The binder covers an exposed strand edge on a Roadblock/LC7 domain-containing protein from a Nitrospirota bacterium, along with neighboring loops and parts of the helices on either side. All structures and outcomes described here are computed, and none rests on a binding measurement.

Target sequence: MSFQKILQPLIKDVQGAIGVIFVDADGEAVDHYSRIPEYDIKLLGAYKSIIIKNIQETSDRLELGGIREIVIFLDEAVLILSPVAEGYFLLLFMQPESNLGKGIMRLKDVIKKVREEL

Starting minibinder, 71 residues: NEKKMRELLMLVPVPNSDGGVYVIIMQKPSDDKKKKAEEYMDEIGMSDEDKEKVREALKRLQEIYDKLVNQ

Predicted structure:
């Protein structure tokens, strides 16, 4: 099943949004939509699921519960990792100058729609 | 190939009242990124108590980073 129609508006309608990847718990891309080459966006997705796995293990050990969201502030980007359903995550890649609130709002809409298709 | 030496990431698990964690990671802390983190915390409705925990952690991260780059 393709999620392109659900993912595309997030990137097209949010100024500064670079790409979004829908990934499983092992970092495999289920689908994506991005302004950058597919290889680069998929590699970022796989790298980040190692981080997610380590964070979830630490949270379990400390009895803090599930990950509500991860945000990563880099020189060249802001990354937002949001859980969708059992082991599935959306990774939103944005320029640092983007309107963060609009990006988060549209990401929440996308999460709802992706859940409905699962 | 100096990526490992330039990456200083802070893991700040901030539990909310409904359970679970928000995690903030910041490479090479700066005033601009901390201001952006404030925008994020406001947007997700983080409590004042949790915001203050994040601010203290980012302050310590900034101090550590400044020492590393000013040696």
């Amino acid at each position: 099943m393709s999620f392109q129609k659900i993912l595309q508006p997030l990137i097209k309608d949010v100024q500064g949004a670079i790409g979004v990847i829908f990934v499983d718990a092992d970092g495999e891309a289920v689908d994506h939509y991005s302004r950058i080459p597919e290889y680069d966006i998929k590699l970022l997705g796989a790298y980040k699921s190692i981080i997610i796995k380590n964070i979830q293990e630490t949270s379990d050990r400390l009895e803090l519960g599930g990950i509500r969201e991860i945000v990563i502030f880099l020189d060249e980007a802001v990354l937002i990792l949001s859980p969708v359903a059992e082991g599935y995550f959306l990774l939103l890649f944005m320029q640092p100058e983007s309107n963060l609130g609009k990006g988060i709002m549209r990401l929440k809409d996308v999460i709802k729609k992706v859940r409905e298709e699962l | 190939n100096e990526k490992k030496m330039r990456e200083l990431l802070m893991l700040v698990p901030v539990p909310n009242s409904d359970g679970g964690v928000y995690v903030i990671i910041m490479q090479k802390p700066s005033d601009d990124k901390k201001k952006k983190a404030e925008e994020y915390m406001d947007e997700i409705g983080m409590s004042d108590e949790d915001k203050e925990k994040v601010r203290e952690a980012l302050k310590r991260l900034q101090e550590i980073y400044d020492k590393l780059v000013n040696q």

In the starting design, the binder's second strand, from V21 to Q27, forms backbone hydrogen bonds along the target from G66 to F73. The binder's second helix lies over target F73, V71, L100 and I104. Each variant is made from the best design so far, called the reference, and compared with it.

## Variant 1

What happens when the binder takes D to L at position 18 and V to H at position 21?

Result: The variant underperforms in silico by a wide margin. In the reference, binder V21 rests against target L64 and I67, while binder D18, in a loop, only grazes target R68. The variant has no reliable bound arrangement, so its contacts cannot be read. A polar histidine may suit the hydrophobic site poorly, but the replacements are not tested separately.

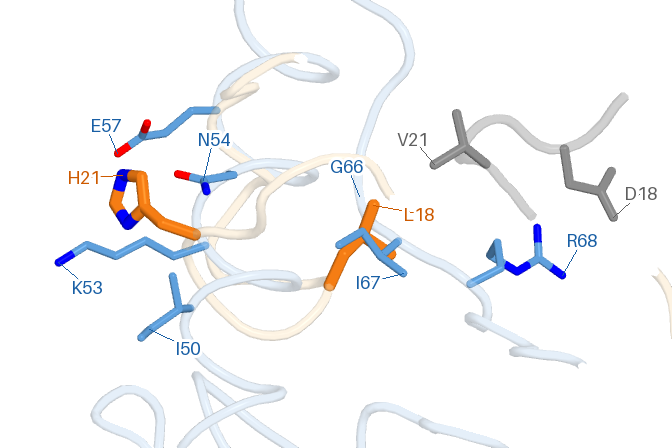
V to H at position 21 and D to L at position 18 are laid onto the reference pose near target G66, I67 and R68, with old side chains gray, new ones orange and target residues blue. In every panel, a dashed line is a polar contact in that particular model; only those that persist from model to model count as bonds in the text.

## Variant 2

How does the binder fare with V to A at position 23, Q to K at position 27 and K to P at position 28?

Result: The predicted effect is strongly negative, and the binder cannot be placed with confidence. In the reference, binder V23 contacts target I55 and I70, Q27 pairs with the backbone of target F73, and K28 forms a salt bridge with target D75. Alanine could leave a hydrophobic gap, and proline could distort the loop just beyond the pairing strand.

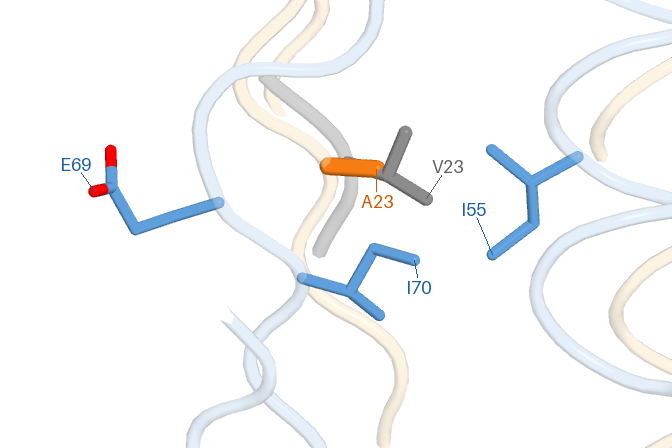
V to A at position 23 is shown with target I55, E69 and I70.

## Variant 3

What follows from G to E at position 19 and K to N at position 36?

Result: This variant is far less likely to bind, by the model. Binder E19 gains a salt bridge with target R68, which glycine hardly reached. In the second helix, binder N36 keeps target F73 but loses target L100, and its hydrogen bond goes to the target backbone at P96 instead of S98. The cost may lie in asparagine's shorter reach, or in losing a flexible glycine where the second strand begins.

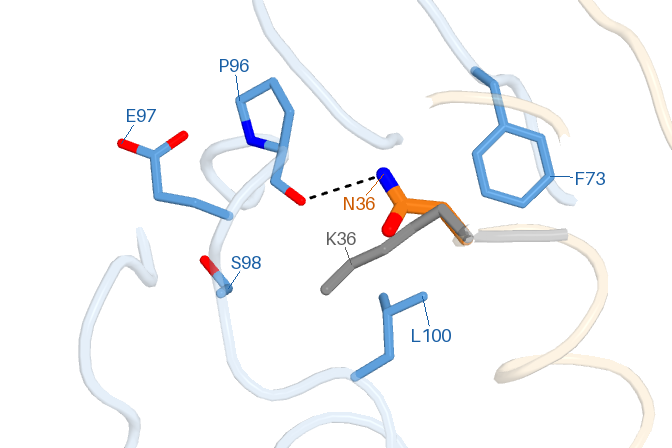
K to N at position 36 appears beside target F73, P96, S98 and L100.

## Variant 4

What is the effect of P to I at position 13 and N to S at position 16, both in the first strand?

Result: The variant outperforms in silico and becomes the reference, carrying both replacements forward. Binder I13 gives up proline's contact with target L64 and only brushes target T58, while binder P15 takes over against L64. Binder S16 lies against target R68 without asparagine's hydrogen bond. Further away, binder Q27 gains a hydrogen bond to the backbone of target D75 and binder I44 reaches target I104, though binder K36 and Y40 lose hydrogen bonds. The benefit may come from the whole interface resettling.

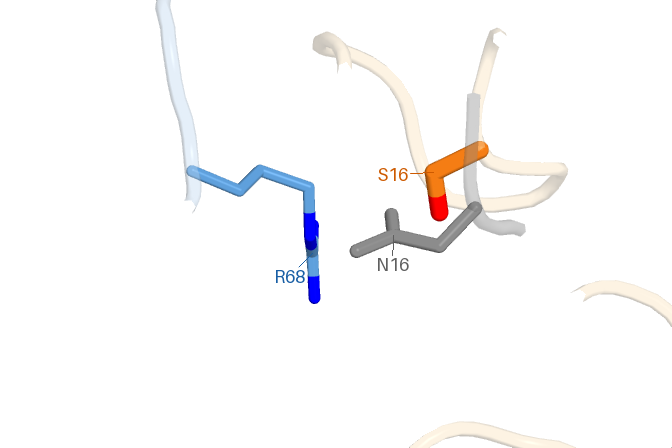
N to S at position 16 is shown next to target R68.

## Variant 5

How do Y to R at position 22 and I to V at position 24 change the prediction?

Result: Their joint predicted effect is large and negative. Binder Y22 lay against target R68 and E69, hydrogen-bonding to R68. Arginine forms a salt bridge with target E69 but sits near the positive target residues R68 and K108, where repulsion may outweigh that gain. On the same strand, the shorter binder V24 keeps target F73 and loses V71.

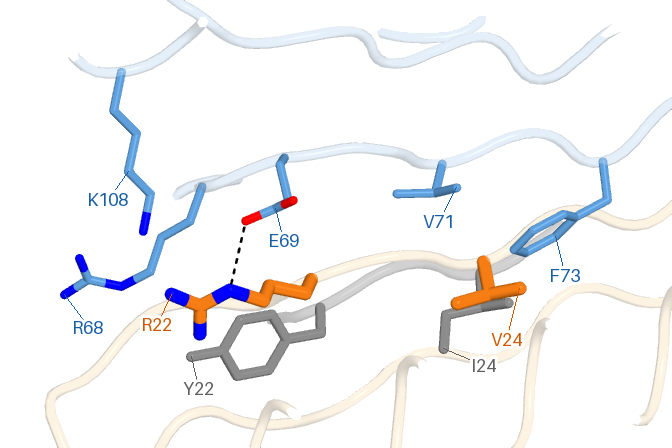
Y to R at position 22 and I to V at position 24 are drawn with target R68, E69, V71, F73 and K108.

## Variant 6

What comes of P to Y at position 15, V to T at position 21 and K to E at position 28?

Result: The variant underperforms badly in silico. Binder Y15 and T21 both lose hydrophobic contact with target L64, although threonine hydrogen-bonds to its backbone. Binder T21 also loses backbone pairing with target G66. Binder E28 puts a negative charge beside target D75, where lysine made a salt bridge. Both ends of the paired strand probably suffer.

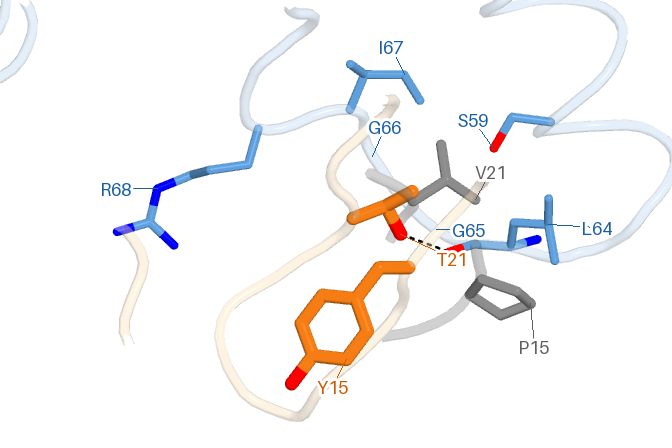
V to T at position 21 and P to Y at position 15 appear with target L64, G66, I67 and R68.

## Variant 7

Where do Q to E at position 27, K to A at position 28 and Y to L at position 40 leave the design?

Result: The predicted effect is about neutral, and the reference stays. Binder E27 keeps glutamine's hydrogen bonds despite the like charge of target D75, and binder A28 gives up the salt bridge to that aspartate. Binder L40 retains target V71 and I104 and adds F73 and L100. Either the extra hydrophobic contact offsets the poorer charge pairing, or that pairing matters little here.

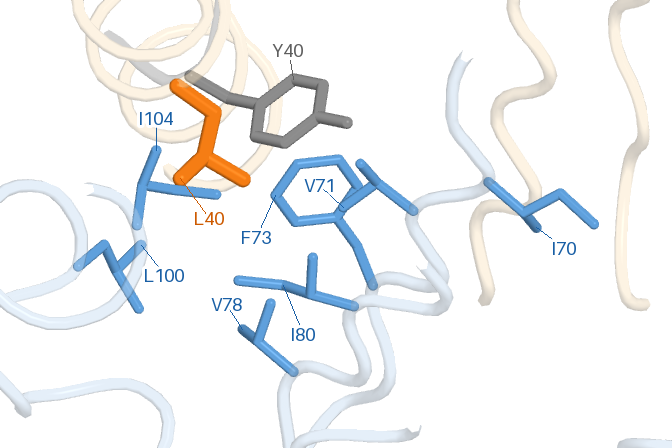
Y to L at position 40 is shown among target V71, F73, L100 and I104.

## Variant 8

How does the design respond to M to A at position 5, M to F at position 10 and Y to W at position 40?

Result: It is more likely to bind, by the model, and all three replacements enter the reference. Binder W40 keeps tyrosine's contacts with target V71 and I104 and extends to E69, so its larger ring plausibly covers this patch more fully. Binder positions 5 and 10 make no lasting target contact before or after, but they could contribute through the fold, so tryptophan cannot take sole credit.

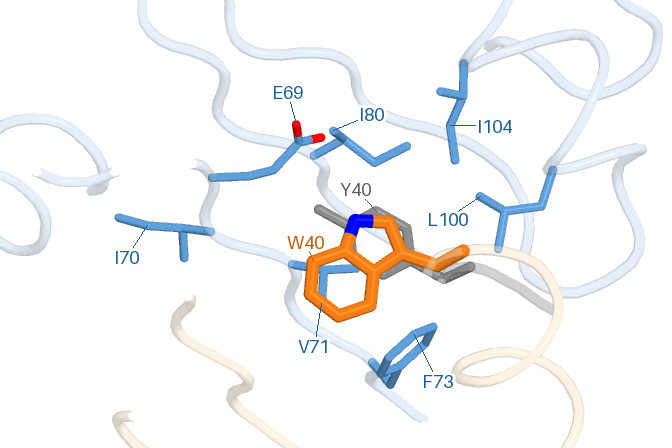
Y to W at position 40 is shown among target E69, V71, F73 and I104.

## Variant 9

What happens with V to L at position 23 and K to E at position 33?

Result: The predicted effect is strongly negative. Binder L23 keeps target I55 and I70 and adds I67, though its different shape might strain the strand. Binder E33 still touches target F73 but loses the salt bridge to target D75, and binder K28 loses its own as well. Reversing the charge near that aspartate is a plausible cause.

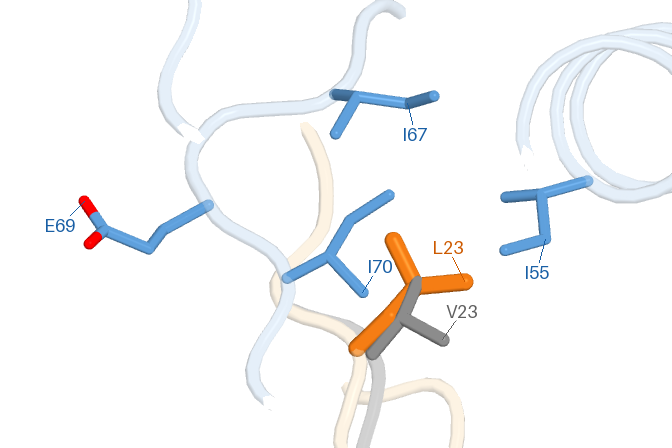
V to L at position 23 is drawn with target I55, I67, E69 and I70.

## Variant 10

What do P to E at position 15, D to S at position 18 and K to G at position 33 do together?

Result: They make binding much less likely, by the model. Contacts at binder positions 15 and 18 change little. Binder G33 loses the salt bridge to target D75 and scarcely reaches target F73. Binder K28 also loses its bridge, and binder A37 leaves target F73. Glycine removes a long side chain and may loosen the second helix.

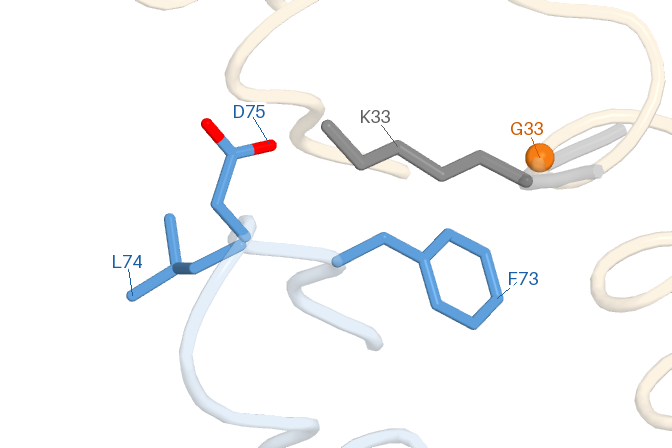
K to G at position 33 appears beside target F73, L74 and D75.

## Variant 11

How does A to R at position 37 fare alongside W to Y at position 40?

Result: The pair underperforms heavily in silico. Both positions keep their target partners, but binder M26 and K33 come away from target F73, and binder K28 loses its salt bridge. Tyrosine at position 40 served in earlier references, so suspicion falls more on the bulky arginine, which may crowd its neighbors off that target ring.

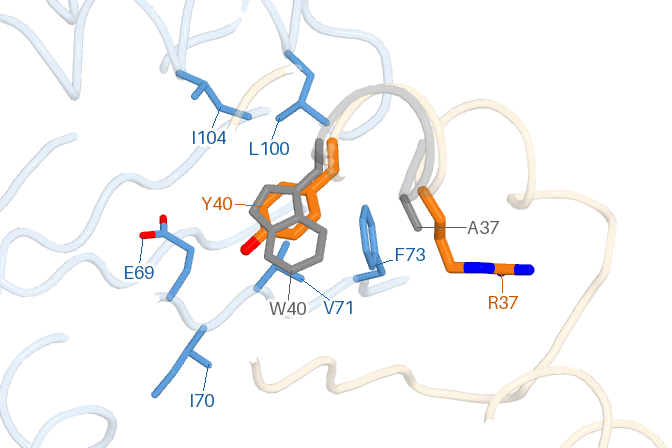
W to Y at position 40 and A to R at position 37 are shown with target E69, V71, F73 and I104.

## Variant 12

What follows from V to I at position 21, K to I at position 34 and I to V at position 44?

Result: The variant roughly matches the reference in silico and is not kept. Binder I21 preserves valine's backbone pairing and its contacts with target L64 and I67, as suits a similar branched hydrophobic residue. Binder position 34 has no persistent target contact either way, and binder V44 trades target I104 for E69.

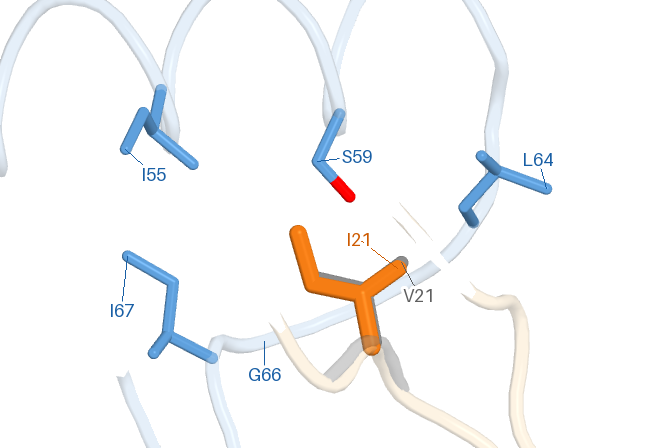
V to I at position 21 is drawn with target I55, L64, G66 and I67.

## Variant 13

What is the effect of V to L at position 14, I to V at position 44 and K to R at position 53?

Result: Binding is about as likely as before, by the model, and the reference stands. Binder positions 14 and 53 remain without stable target contacts. Binder V44 loses target I104 and only skims E69 and K108, while binder W40 gains a hydrogen bond to target E69. Isoleucine's contact at position 44 appears dispensable.

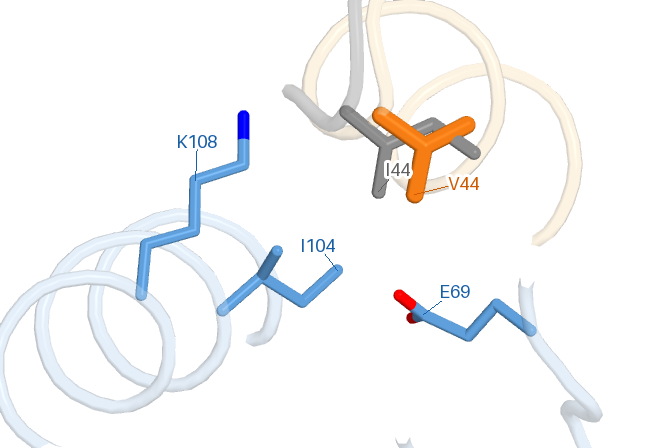
I to V at position 44 appears with target E69, I104 and K108.

## Variant 14

How do D to E at position 18 and V to I at position 21 compare with the reference?

Result: The predicted effect is roughly neutral, so neither is carried forward. The longer binder E18 forms a salt bridge with target R68, which aspartate barely reached, and binder I21 again keeps valine's contacts. A salt bridge from a loop may add little because water competes for both charges.

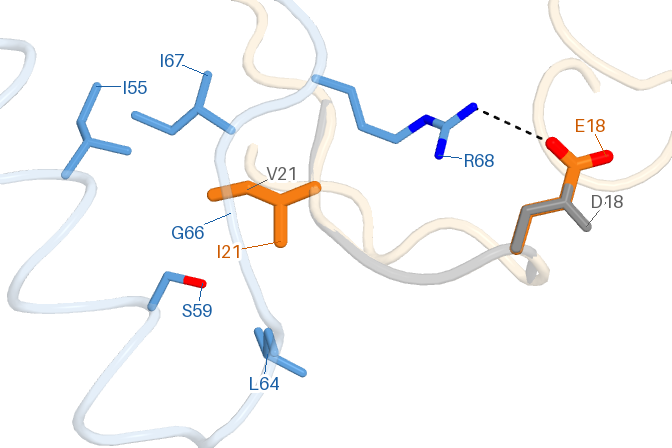
V to I at position 21 and D to E at position 18 are shown with target L64, I67 and R68.

## Variant 15

What comes of Y to W at position 22, V to T at position 23 and Q to Y at position 27?

Result: The variant underperforms in silico, although the strand pairing survives. Binder W22 adds contact with target E69 but lacks tyrosine's hydrogen bond to target R68. Binder Y27 loses the hydrogen bond to the backbone of target D75. Binder T23 keeps valine's partners, bringing a hydroxyl against the hydrophobic target I55 and I70. Any of these could contribute.

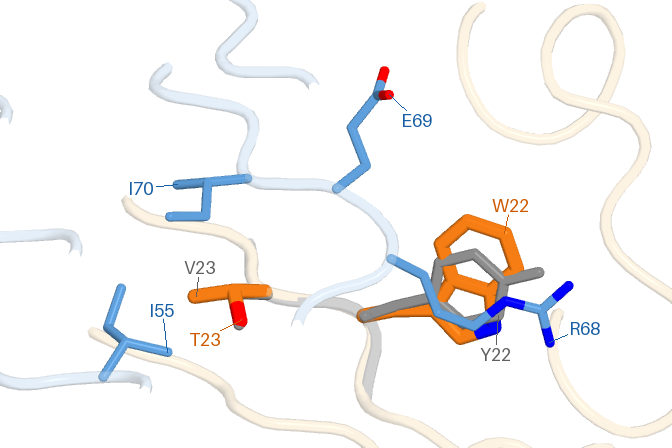
V to T at position 23 and Y to W at position 22 are drawn with target I55, R68, E69 and I70.

## Variant 16

Where do I to A at position 25, K to F at position 28 and E to G at position 39 leave the binder?

Result: It is far less likely to bind, by the model. Binder A25 keeps its backbone pairing and still touches target I72, but offers much less hydrophobic surface. Binder F28 loses the salt bridge with target D75. Binder G39 gives up only a faint contact with target L100, yet may destabilize the helix. Since variant 7 tolerates losing that bridge, positions 25 and 39 may bear much of the cost.

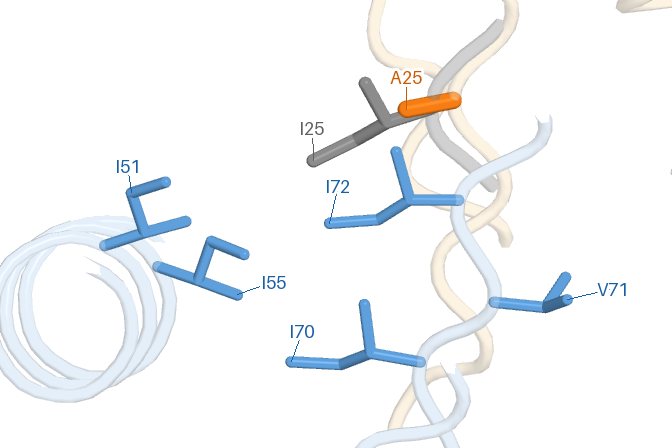
I to A at position 25 is shown among target I51, I55, V71 and I72.

## Variant 17

What happens with Q to R at position 27 and E to M at position 39?

Result: The variant is about level in silico, and the reference is retained. Binder R27 stays paired with target F73 and gains a salt bridge with target E76, but loses glutamine's contacts with target L74 and D75. Binder M39 settles against target L100, which glutamate only grazed. Gains and losses may cancel.

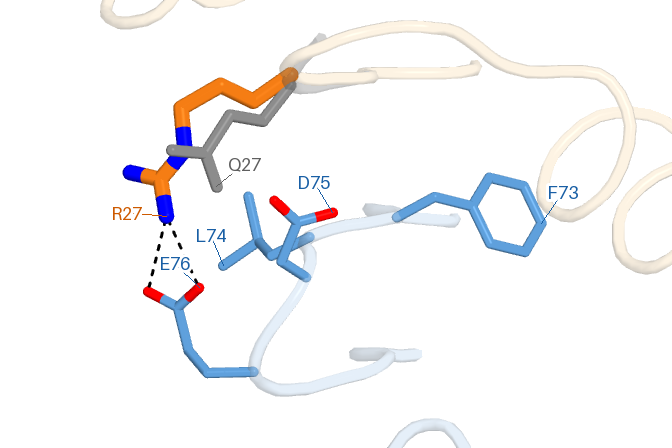
Q to R at position 27 appears beside target F73, L74, D75 and E76.

## Variant 18

How does the design respond to P to R at position 15 and E to R at position 43?

Result: The predicted effect is close to neutral, and neither replacement is kept. Binder R15 contacts target L64 as proline did. Binder R43 keeps target G101, I104 and K108 and adds M105. The tolerated charge reversal suggests that position 43 works mainly through its backbone and the carbon part of its side chain.

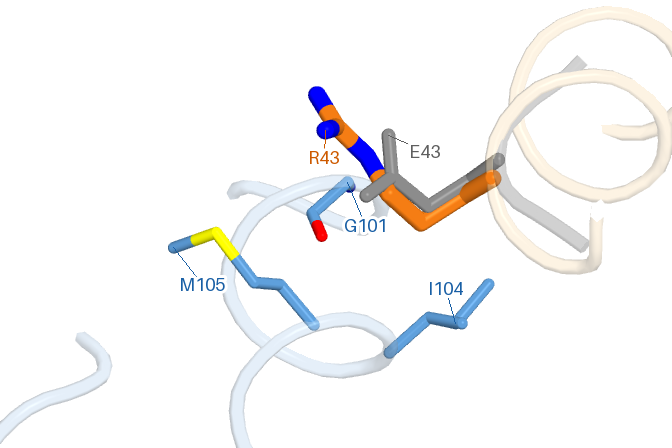
E to R at position 43 is drawn with target G101, I104 and M105.

## The resulting design

The best design overall is variant 8, which far outperforms the start in silico and has a confidently predicted interface. It carries M to A at position 5, M to F at position 10, P to I at position 13, N to S at position 16 and Y to W at position 40.

Final sequence: NEKKARELLFLVIVPSSDGGVYVIIMQKPSDDKKKKAEEWMDEIGMSDEDKEKVREALKRLQEIYDKLVNQ

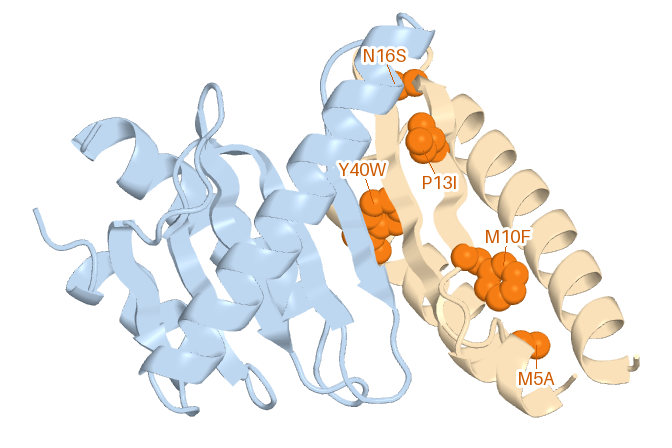
The whole final complex is shown with the target pale blue, the binder pale orange and side chains that differ from the start as orange spheres.

The predictions favor a binder strand, positions 21 to 27, whose backbone pairs with the target's exposed edge. Because replacements come in groups, the preferences at single positions are inferences. Binder position 21 suits valine or isoleucine against target L64 and I67, position 23 valine against target I55 and I70, and positions 24 and 25 isoleucine against target V71, I72 and F73. Tyrosine at binder position 22 suits target R68.

In the binder's second helix, the predictions favor lysine at position 33 near target D75, lysine at 36 and a small residue at 37 against target F73, and a large hydrophobic residue at 40, tryptophan in the best design, over target V71 and I104. Binder K28 also pairs with target D75, though it seems less essential. Binder positions 18, 27, 43 and 44 allow some variety.

The predictions argue against polar residues at binder positions 21 and 23, resizing 23, trimming 24 or 25, arginine at 22 or 37, acidic residues at 28 or 33, and glycine within the second helix. No variant that adds a salt bridge outperforms its reference in silico, so the modelled priority is to preserve the strand pairing and the hydrophobic fit around it.